The target is the MepB protein from Sphingobacterium.

Target sequence: MYFSKIKKHYLLMPVATHTNLIIRLIERLYLPVSQLQQLQFDKESSSYHAASFIAEDQNILFRKANITPKKIGQFVTLWKRNSSSGETQPFDTTDQVDRVIILVTDKDRYGVFIFSAEILRKMKIFTHENITGKRGFRVYAPWDNPENKRAMKTKEWQISYFEYLEPDRIESKSILLA

Starting antibody Fv, with heavy (HC) and light (LC) chains each numbered sequentially: VH: QVQLQESGPGLVKPSETLSLTCTVSGFSIHSYYLHWVRQAPGKGLEWLGVIRLYGGTEYNTPFTSRLTISVDTSKNQFSLKLSSVTAADTAVYYCARALINQFDHWGQGTLVTVSS VL: EIVLTQSPDFQSVTPKEKVTITCRASQSIDSALHWYQQKPDQSPKLLIKHASPLESGIPSRFSGSGSGTDFTLTINSLEAEDAATYYCQQGIEEPLTFGQGTKLEIK

The predicted pose of the binder on its target:
Amino acid sequence: MYFSKIKKHYLLMPVATHTNLIIRLIERLYLPVSQLQQLQFDKESSSYHAASFIAEDQNILFRKANITPKKIGQFVTLWKRNSSSGETQPFDTTDQVDRVIILVTDKDRYGVFIFSAEILRKMKIFTHENITGKRGFRVYAPWDNPENKRAMKTKEWQISYFEYLEPDRIESKSILLA
Amino acid sequence: QVQLQESGPGLVKPSETLSLTCTVSGFSIHSYYLHWVRQAPGKGLEWLGVIRLYGGTEYNTPFTSRLTISVDTSKNQFSLKLSSVTAADTAVYYCARALINQFDHWGQGTLVTVSS
Amino acid sequence: EIVLTQSPDFQSVTPKEKVTITCRASQSIDSALHWYQQKPDQSPKLLIKHASPLESGIPSRFSGSGSGTDFTLTINSLEAEDAATYYCQQGIEEPLTFGQGTKLEIK
């Protein structure tokens, strides 16, 4: 209900532009999409291109950050919906999420953050025990130059998880579209 | 403690296959791209190829017909095989890890000499 | 493939001096330029990633700058242990490539 599963024949149908971007990214980073398990796209968060999948028994979340007006860097949402209350809440270290991949784009620049569950726990983005995490946070790519000390420290730890993407490798020819 | 360590024969005869193993510890082999880089004596660094998170490989153009990179996750190892070697393949061989394309940890390197 | 050209190839330097090494890419690589230090008989060591951020544990006398095609590594008060060969490397596309190296020696 909350997720749509991708079947082989579904990948041959026309898909939204942001879904194509996710598929190209997954194939660049991991394996052809046909080899992934439980690839699902979040229908509620289309503006953040939310997806999840399993790659060799690791649970992976995907998000795309967005540039926001008047602030350096980009904002990304990272939340789940509580099935009982219907409210949004941060992910928890017990949710068995192994990695979170965050796509950042700015004009012709493409890159990803590949965060482990451990760093997200350490930086209090994932809820752990009695310390509540965050439903969203800012990311700073190498081309973002924040000037306040808090943002500079945030960029400092995040950069260790950042990689540039090759611009030409994001083209649709590597995606299973008819 | 992230560690990578190369192992294999230091002497290989011309026309034979150079075979090296990199044993890793302190990180999950599935969490990083794993690369081979070599350095001929007195020369610069040359990228050989990469194995991606779940087994996809890419090789530098001169090596596409001779190079195989593989992974054995049960042993925390990945390997290099370079066939049909010549004296030009004499080098120190390094394994290295990256999230994708920046080498944050390197092995100590192992010299392989190709000689009769 | 992207060619990286370093300058100078070799430099003999007095301790406490400022040292500048340049790296020029044959096409734009945005900020995907990394710097490595290699001391004699050692493996390379990552100094700077993505043009300017220092890797953890690297002394603050090292700094990097640049984007696009022109990049600079600066050592702002050379110490004896900085005698090494320095390499730039582009991380924007495969095949990954390195500059030819810049060897620093202490006078």
């Amino acid at each position: 209900m909350y997720f749509s599963k991708i079947k082989k024949h579904y990948l041959l149908m026309p898909v939204a532009t942001h879904t194509n971007l996710i598929i190209r990214l997954i194939e660049r980073l991991y394996l052809p999409v046909s080899q992934l398990q439980q690839l699902q796209f979040d229908k509620e968060s289309s503006s953040y291109h939310a997806a999840s999948f399993i790659a060799e028994d690791q649970n992976i979340l995907f998000r795309k950050a967005n540039i926001t007006p008047k602030k350096i860097g980009q904002f990304v949402t990272l939340w789940k919906r509580n099935s009982s209350s219907g409210e949004t809440q941060p992910f928890d270290t017990t949710d068995q999420v192994d990695r979170v991949i965050i796509l950042v784009t700015d004009k012709d620049r493409y890159g990803v953050f590949i965060f482990s569950a451990e760093i997200l726990r350490k930086m209090k983005i994932f809820t752990h025990e009695n310390i509540t995490g965050k439903r969203g946070f800012r990311v700073y790519a190498p081309w973002d130059n924040p000037e306040n000390k808090r943002a500079m420290k945030t960029k400092e730890w995040q950069i260790s998880y950042f990689e540039y993407l090759e611009p030409d490798r994001i083209e649709s020819k590597s995606i299973l579209l008819a | 403690q992230v560690q990578l360590q190369e192992s294999g024969p230091g002497l290989v005869k011309p026309s034979e296959t150079l075979s090296l193993t990199c044993t890793v510890s302190g990180f999950s082999i599935h969490s990083y791209y794993l690369h081979w880089v070599r350095q001929a004596p007195g020369k610069g660094l040359e990228w050989l190829g990469v194995i991606r998170l779940y087994g996809g490989t890419e090789y530098n153009t001169p090596f596409t017909s001779r190079l195989t990179i593989s992974v054995d996750t049960s042993k925390n190892q990945f390997s290099l095989k370079l066939s049909s070697v010549t004296a030009a393949d004499t080098a120190v061989y390094y394994c290295a890890r990256a999230l994708i394309n920046q080498f944050d940890h390197w092995g100590q390197g192992t010299l392989v000499t190709v000689s009769s | 493939e992207i060619v990286l050209t370093q300058s100078p190839d070799f430099q003999s330097v007095t301790p406490k001096e400022k040292v500048t090494i340049t790296c020029r890419a044959s096409q734009s690589i945005d900020s995907a330029l990394h710097w490595y230090q290699q001391k004699p008989d050692q493996s390379p060591k990552l100094l700077i990633k993505h043009a300017s951020p220092l890797e953890s544990g690297i002394p603050s006398r090292f700094s990097g700058s640049g984007s696009g095609t022109d990049f600079t590594l600066t050592i702002n008060s050379l110490e004896a242990e900085d005698a090494a060969t320095y390499y730039c490397q582009q991380g924007i596309e495969e095949p990954l490539t390195f500059g030819q190296g810049t060897k620093l020696e202490i006078k």

All structures and changes in binding described here were computed, and none was measured.

With HC Leu53→Ile + Tyr54→Arg + Ile100→Tyr, the binder was predicted to hold the target far less firmly. In the starting design, the first baseline, the two CDR-H2 residues lay against target Tyr30, while HC Ile100 in CDR-H3 touched target Leu29, Ile114 and Glu163. The variant could not be placed reliably, and no single substitution could be blamed.

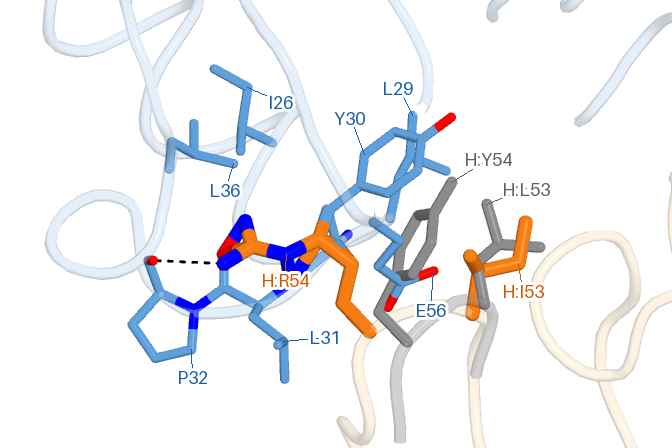
HC Tyr54→Arg + Leu53→Ile near target Tyr30, Leu31 and Glu56, with old side chains in gray, new ones in orange and target residues in blue. These views use one predicted model apiece and draw its polar contacts as dashes; the text counts only contacts that most of the models share.

In the LC Pro53→Tyr variant, modelled recognition of the target was better. Proline at this CDR-L2 position had rested on target Ile159. Tyrosine kept that contact and added a hydrogen bond to target Lys155, suggesting that a longer side chain with a polar tip made fuller use of this helix. This design became the baseline.

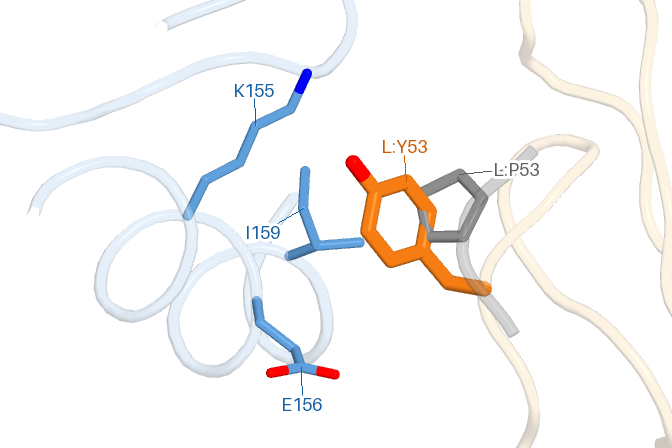
LC Pro53→Tyr beside target Lys155, Glu156 and Ile159.

According to the prediction, HC Ser31→Trp + HC Leu99→Arg + LC His50→Met made the binder much worse at holding the target. HC Ser31 had hydrogen-bonded to target Arg99, HC Leu99 had lain against target Ile114, Tyr161 and Glu163, and LC His50 had bonded to the backbone of target Phe162. Added bulk or a partly buried charge may have been responsible, but no dependable structure emerged to show it.

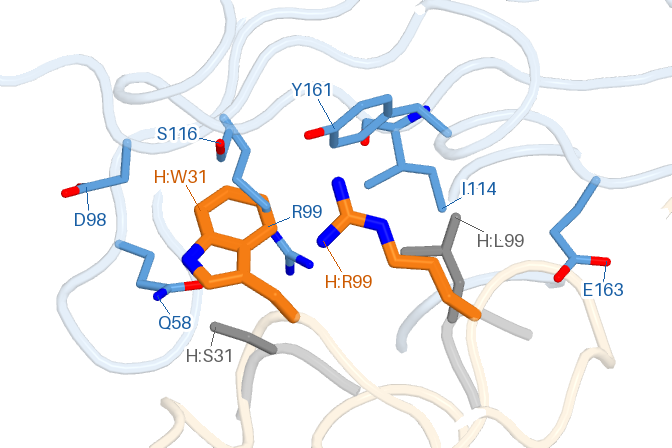
HC Ser31→Trp + Leu99→Arg, superimposed on the baseline pose, near target Arg99, Ile114 and Tyr161.

With HC Ser28→Asp + LC Asp30→Asn + LC Ser31→Arg, the computed hold on the target was far weaker. HC Asp28 gained a hydrogen bond to target Gln58, but the two CDR-L1 positions gave up a salt bridge to target Arg109 and their hydrogen bonds to target Tyr164. Replacing a negative charge with a positive one in a loop near that arginine plausibly contributed, although the substitutions were not separated.

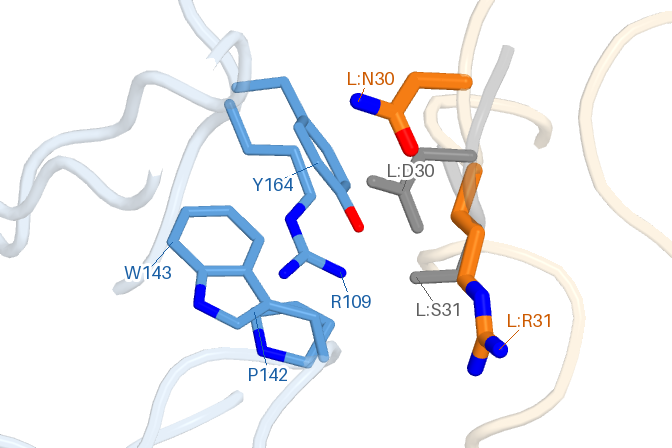
LC Asp30→Asn + Ser31→Arg near target Arg109, Trp143 and Tyr164.

In the HC Glu58→Met variant, predicted recognition was intact. This CDR-H2 glutamate had formed a salt bridge with target Arg169, whereas methionine found no lasting partner. The ion pair apparently contributed little, as is common where water competes for the charges. The baseline kept glutamate.

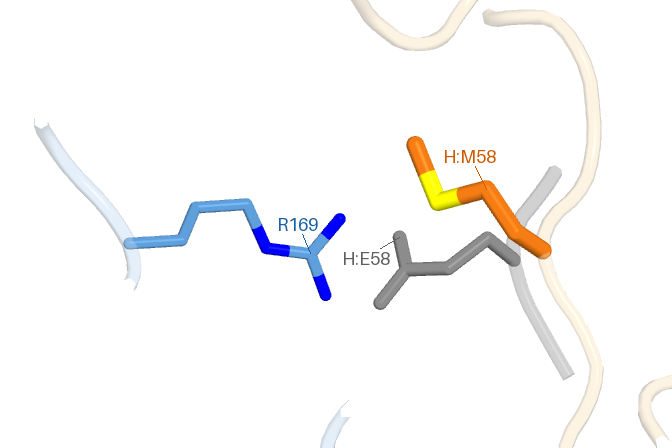
HC Glu58→Met beside target Arg169.

According to the prediction, HC Ile100→Leu made the binder worse at holding the target. Leucine still touched target Leu29, Ile114 and Glu163, but its backbone no longer bonded to that glutamate, and contacts elsewhere were lost too. Since the two side chains are equal in size, the branching of isoleucine probably fitted the site better.

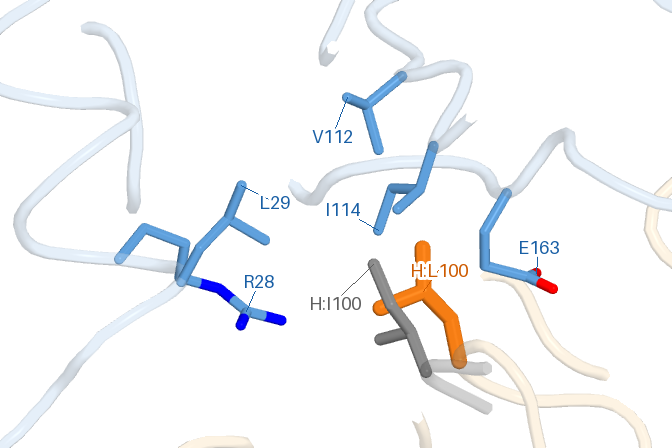
HC Ile100→Leu among target Leu29, Ile114 and Glu163.

With HC Tyr54→Glu, the binder was expected to hold the target less firmly. Tyrosine had covered target Tyr30, Leu31, Ala55 and Glu56, hydrogen-bonding to target Gln58 and the Ala55 backbone. Glutamate retained much of the packing and bonded to the backbone of target Glu56, but brought its negative charge close to that residue's own. Repulsion was the likely cost.

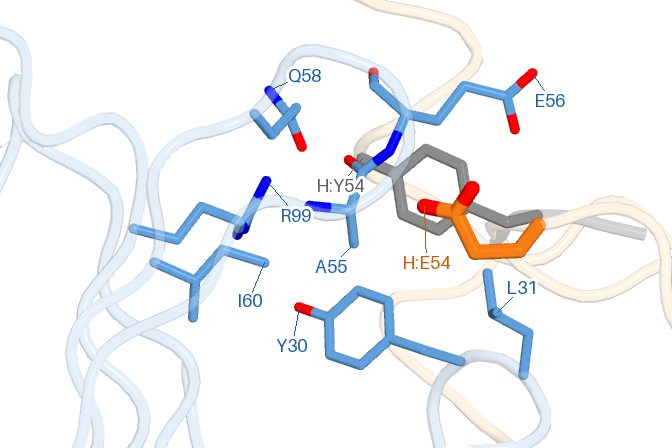
HC Tyr54→Glu near target Tyr30, Leu31 and Glu56.

In the LC Ser31→Tyr variant, computed recognition was better. The backbone hydrogen bond to target Tyr164 survived, while the one from the serine side chain gave way to packing against target Pro142 and Trp143. Aromatic rings pair well with both proline and tryptophan, which may explain the gain. The substitution was carried into the baseline.

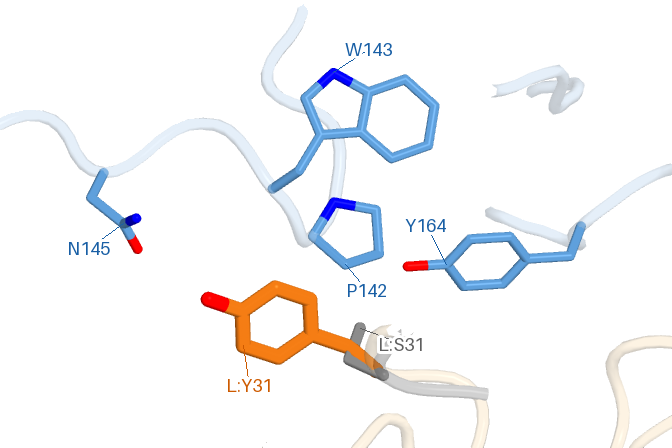
LC Ser31→Tyr beside target Pro142, Trp143 and Tyr164.

According to the prediction, HC Tyr54→Leu made the binder no better or worse at holding the target. Leucine stayed against target Leu31 and Glu56 but lost the contacts with target Tyr30 and Ala55. The ring and its hydroxyl thus appeared dispensable when the replacement was uncharged. The baseline was unchanged.

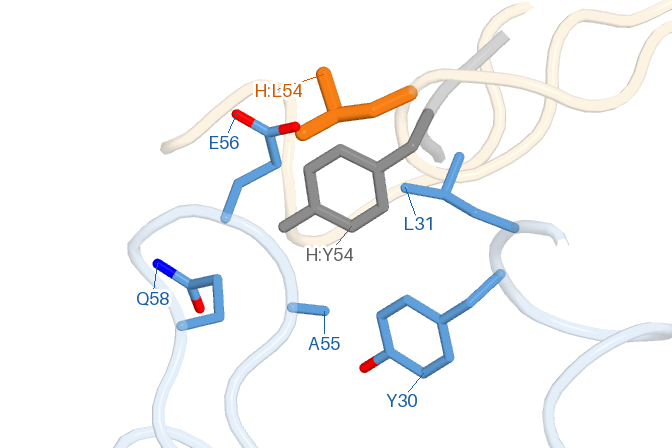
HC Tyr54→Leu near target Tyr30, Leu31, Ala55 and Glu56.

With HC Arg52→Trp + HC Leu99→His + LC Asp30→Tyr, the modelled binder held the target far less firmly. HC Arg52 had sat near the like charge of target Arg28, HC Leu99 had supplied nonpolar packing, and LC Asp30 had paired with target Arg109. Losing either of the last two could have mattered, but the variant's position was too uncertain for its contacts to explain the result.

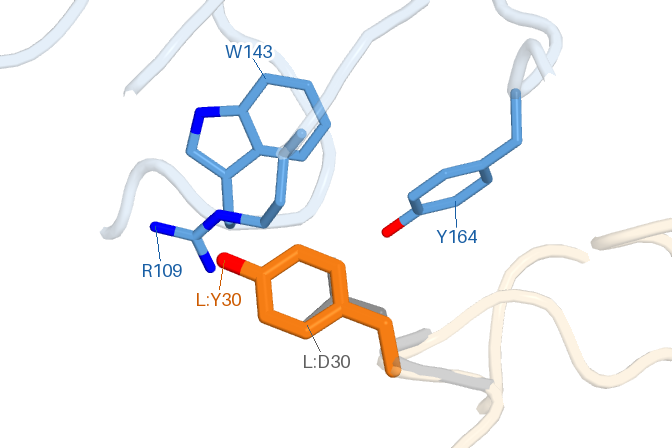
LC Asp30→Tyr, superimposed on the baseline pose, near target Arg109, Trp143 and Tyr164.

In the HC Tyr54→Ala variant, predicted recognition was essentially intact. Alanine still reached target Tyr30 and Leu31, though no longer Ala55 or Glu56. That a methyl group sufficed suggested that glutamate had suffered here from its charge more than from the missing ring. The baseline again stayed as it was.

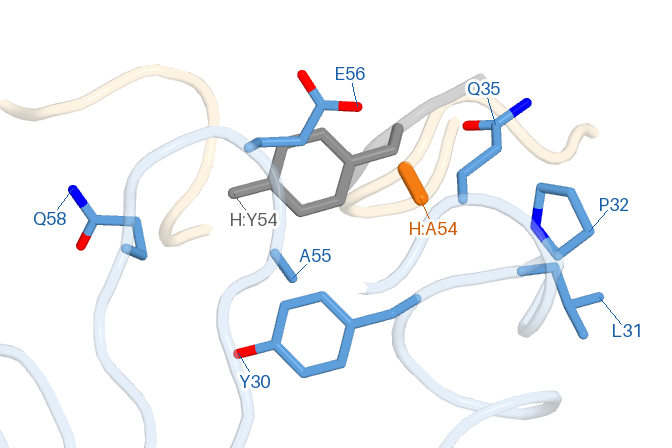
HC Tyr54→Ala near target Tyr30, Leu31, Ala55 and Glu56.

According to the prediction, HC Tyr33→Phe + HC Tyr54→Ala + LC Glu93→Arg made the binder better at holding the target. In CDR-H1, phenylalanine exchanged the tyrosine's hydrogen bonds to target Arg28 and Leu29 for packing against that leucine. HC Ala54 touched target Tyr30, Leu31 and Glu56, and its neighbours HC Arg52 and Leu53 gained hydrogen bonds to the target backbone. In CDR-L3, LC Arg93 remained against target Glu166 and added a salt bridge to target Asp168.

A positive charge should suit that acidic patch better than a negative one. Because the alanine had been neutral alone, the gain probably involved one or both of the other substitutions, but their shares were unresolved. All three entered the baseline.

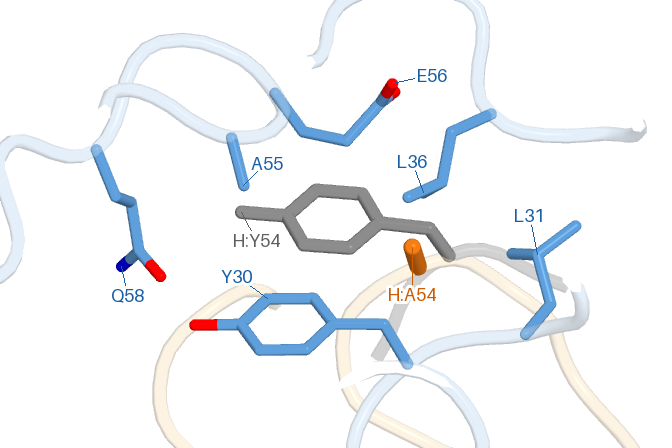
HC Tyr54→Ala beside target Tyr30, Leu31, Leu36 and Glu56.

With HC Arg52→Leu, the binder was predicted to hold the target about as firmly. Arginine had stretched along target Arg28, Leu29 and Tyr30 and bonded to the backbone there, while lying near the positive charges of target Arg28 and Arg169. Leucine only grazed this surface, so relief from repulsion may have offset the lost contact. Arginine was retained.

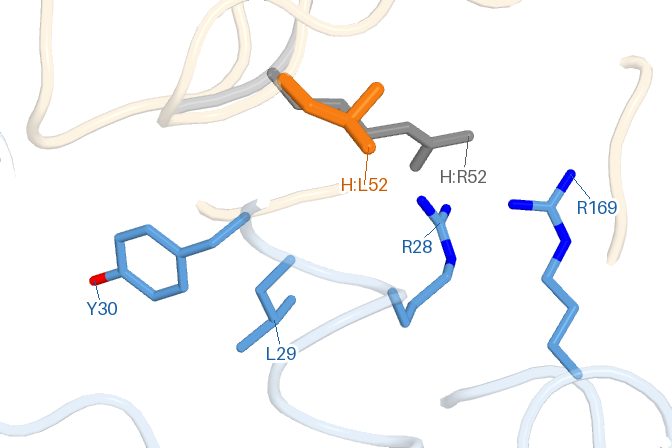
HC Arg52→Leu near target Arg28, Leu29, Tyr30 and Arg169.

In the HC Leu53→Phe + HC Ile100→Met + LC Ala32→Val variant, modelled recognition was poorer. Phenylalanine extended to target Arg99 and Ile114 but lost the backbone hydrogen bond to target Leu29. Methionine added target Leu165 to the existing contacts, and valine, like alanine, met target Tyr164. LC Tyr31 also lost its backbone bond to that tyrosine. Together, the bulkier or longer side chains may have disturbed an already close fit.

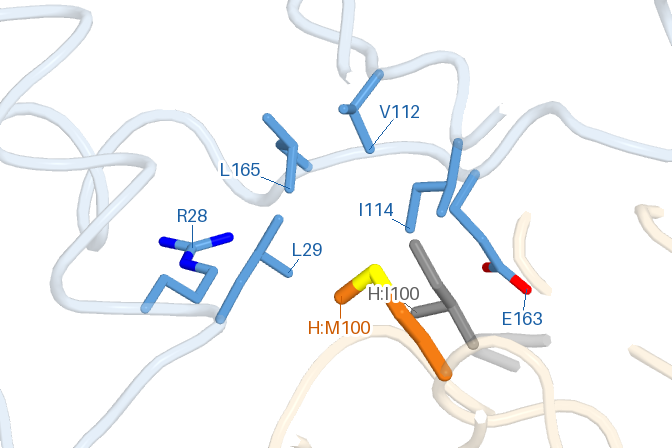
HC Ile100→Met among target Leu29, Ile114, Glu163 and Leu165.

According to the prediction, LC His50→Val left the binder no better or worse at holding the target. Valine preserved the packing against target Pro142 and Ile159 but lost the histidine's contacts with target Phe162 and Tyr164. The backbone of HC Ile100 regained a hydrogen bond to target Glu163, which perhaps compensated. The substitution was not carried forward.

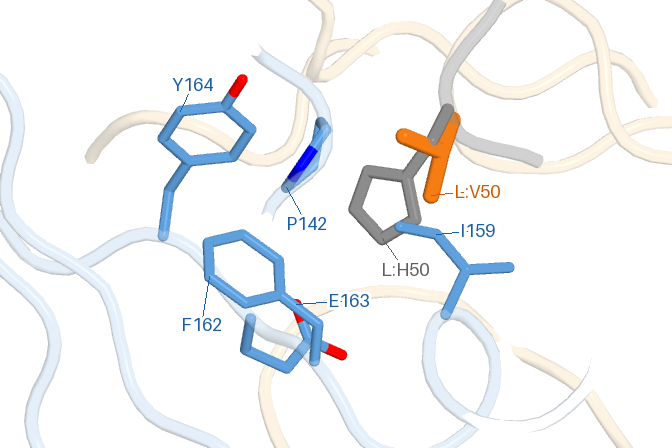
LC His50→Val near target Pro142, Ile159, Phe162 and Tyr164.

With LC Ile92→Arg, the computed hold on the target was about the same. Both side chains lay against target Tyr164, and arginine added a hydrogen bond to the backbone of target Leu165. Its long aliphatic stem probably stood in for isoleucine, while the new bond brought no evident net benefit. The baseline kept isoleucine.

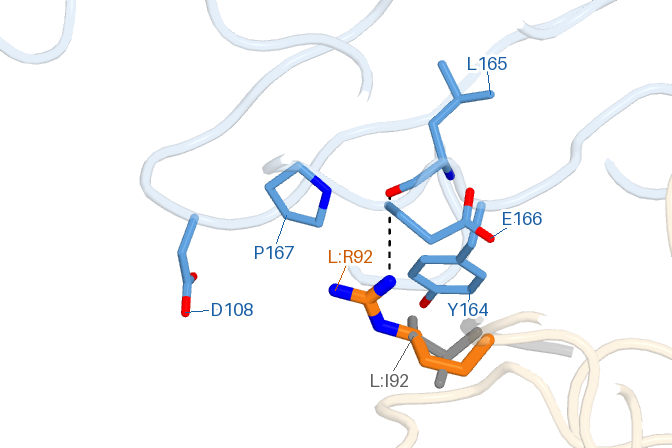
LC Ile92→Arg beside target Tyr164, Leu165 and Glu166.

The best design overall carried HC Tyr33→Phe + HC Tyr54→Ala + LC Ser31→Tyr + LC Pro53→Tyr + LC Glu93→Arg. It was predicted to bind far better than the starting design, and its interface was modelled with confidence.

Final sequence: VH: QVQLQESGPGLVKPSETLSLTCTVSGFSIHSYFLHWVRQAPGKGLEWLGVIRLAGGTEYNTPFTSRLTISVDTSKNQFSLKLSSVTAADTAVYYCARALINQFDHWGQGTLVTVSS VL: EIVLTQSPDFQSVTPKEKVTITCRASQSIDYALHWYQQKPDQSPKLLIKHASYLESGIPSRFSGSGSGTDFTLTINSLEAEDAATYYCQQGIREPLTFGQGTKLEIK

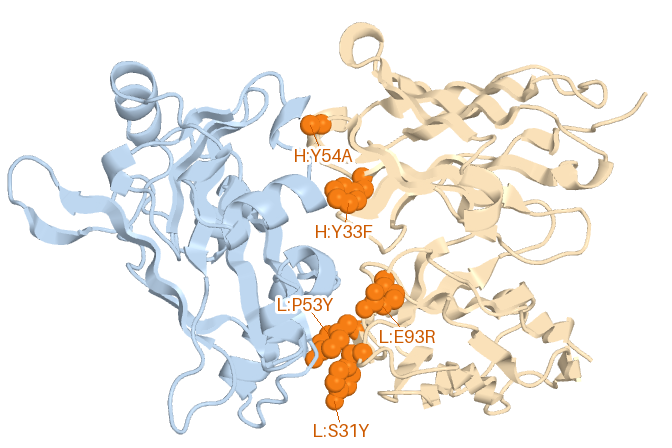
The final complex, with the target in pale blue, the binder in pale orange and side chains that differ from the start as orange spheres.

Overall, the predictions favored a closely fitted nonpolar centre, with HC Ile100 against target Leu29 and Ile114 and HC Leu99 against target Tyr161. They also favored tyrosines at LC 31, over target Pro142 and Trp143, and at LC 53, along target Lys155 and Ile159. The best design matched local charges, setting LC Asp30 opposite target Arg109 and LC Arg93 opposite target Asp168, and placed HC Phe33 on target Leu29, although none of these positions was varied alone. HC 54 accepted uncharged side chains both large and small, and HC 52, HC 58, LC 50 and LC 92 each tolerated the single substitution tested in isolation.

The predictions disfavored an acid at HC 54, beside target Glu56, and even the modest reshaping of HC Ile100 to leucine. On the weaker evidence of combined substitutions, they also argued against polar or charged residues at HC 99, loss of the acid at LC 30, and bulkier or longer side chains at HC 53 and HC 100.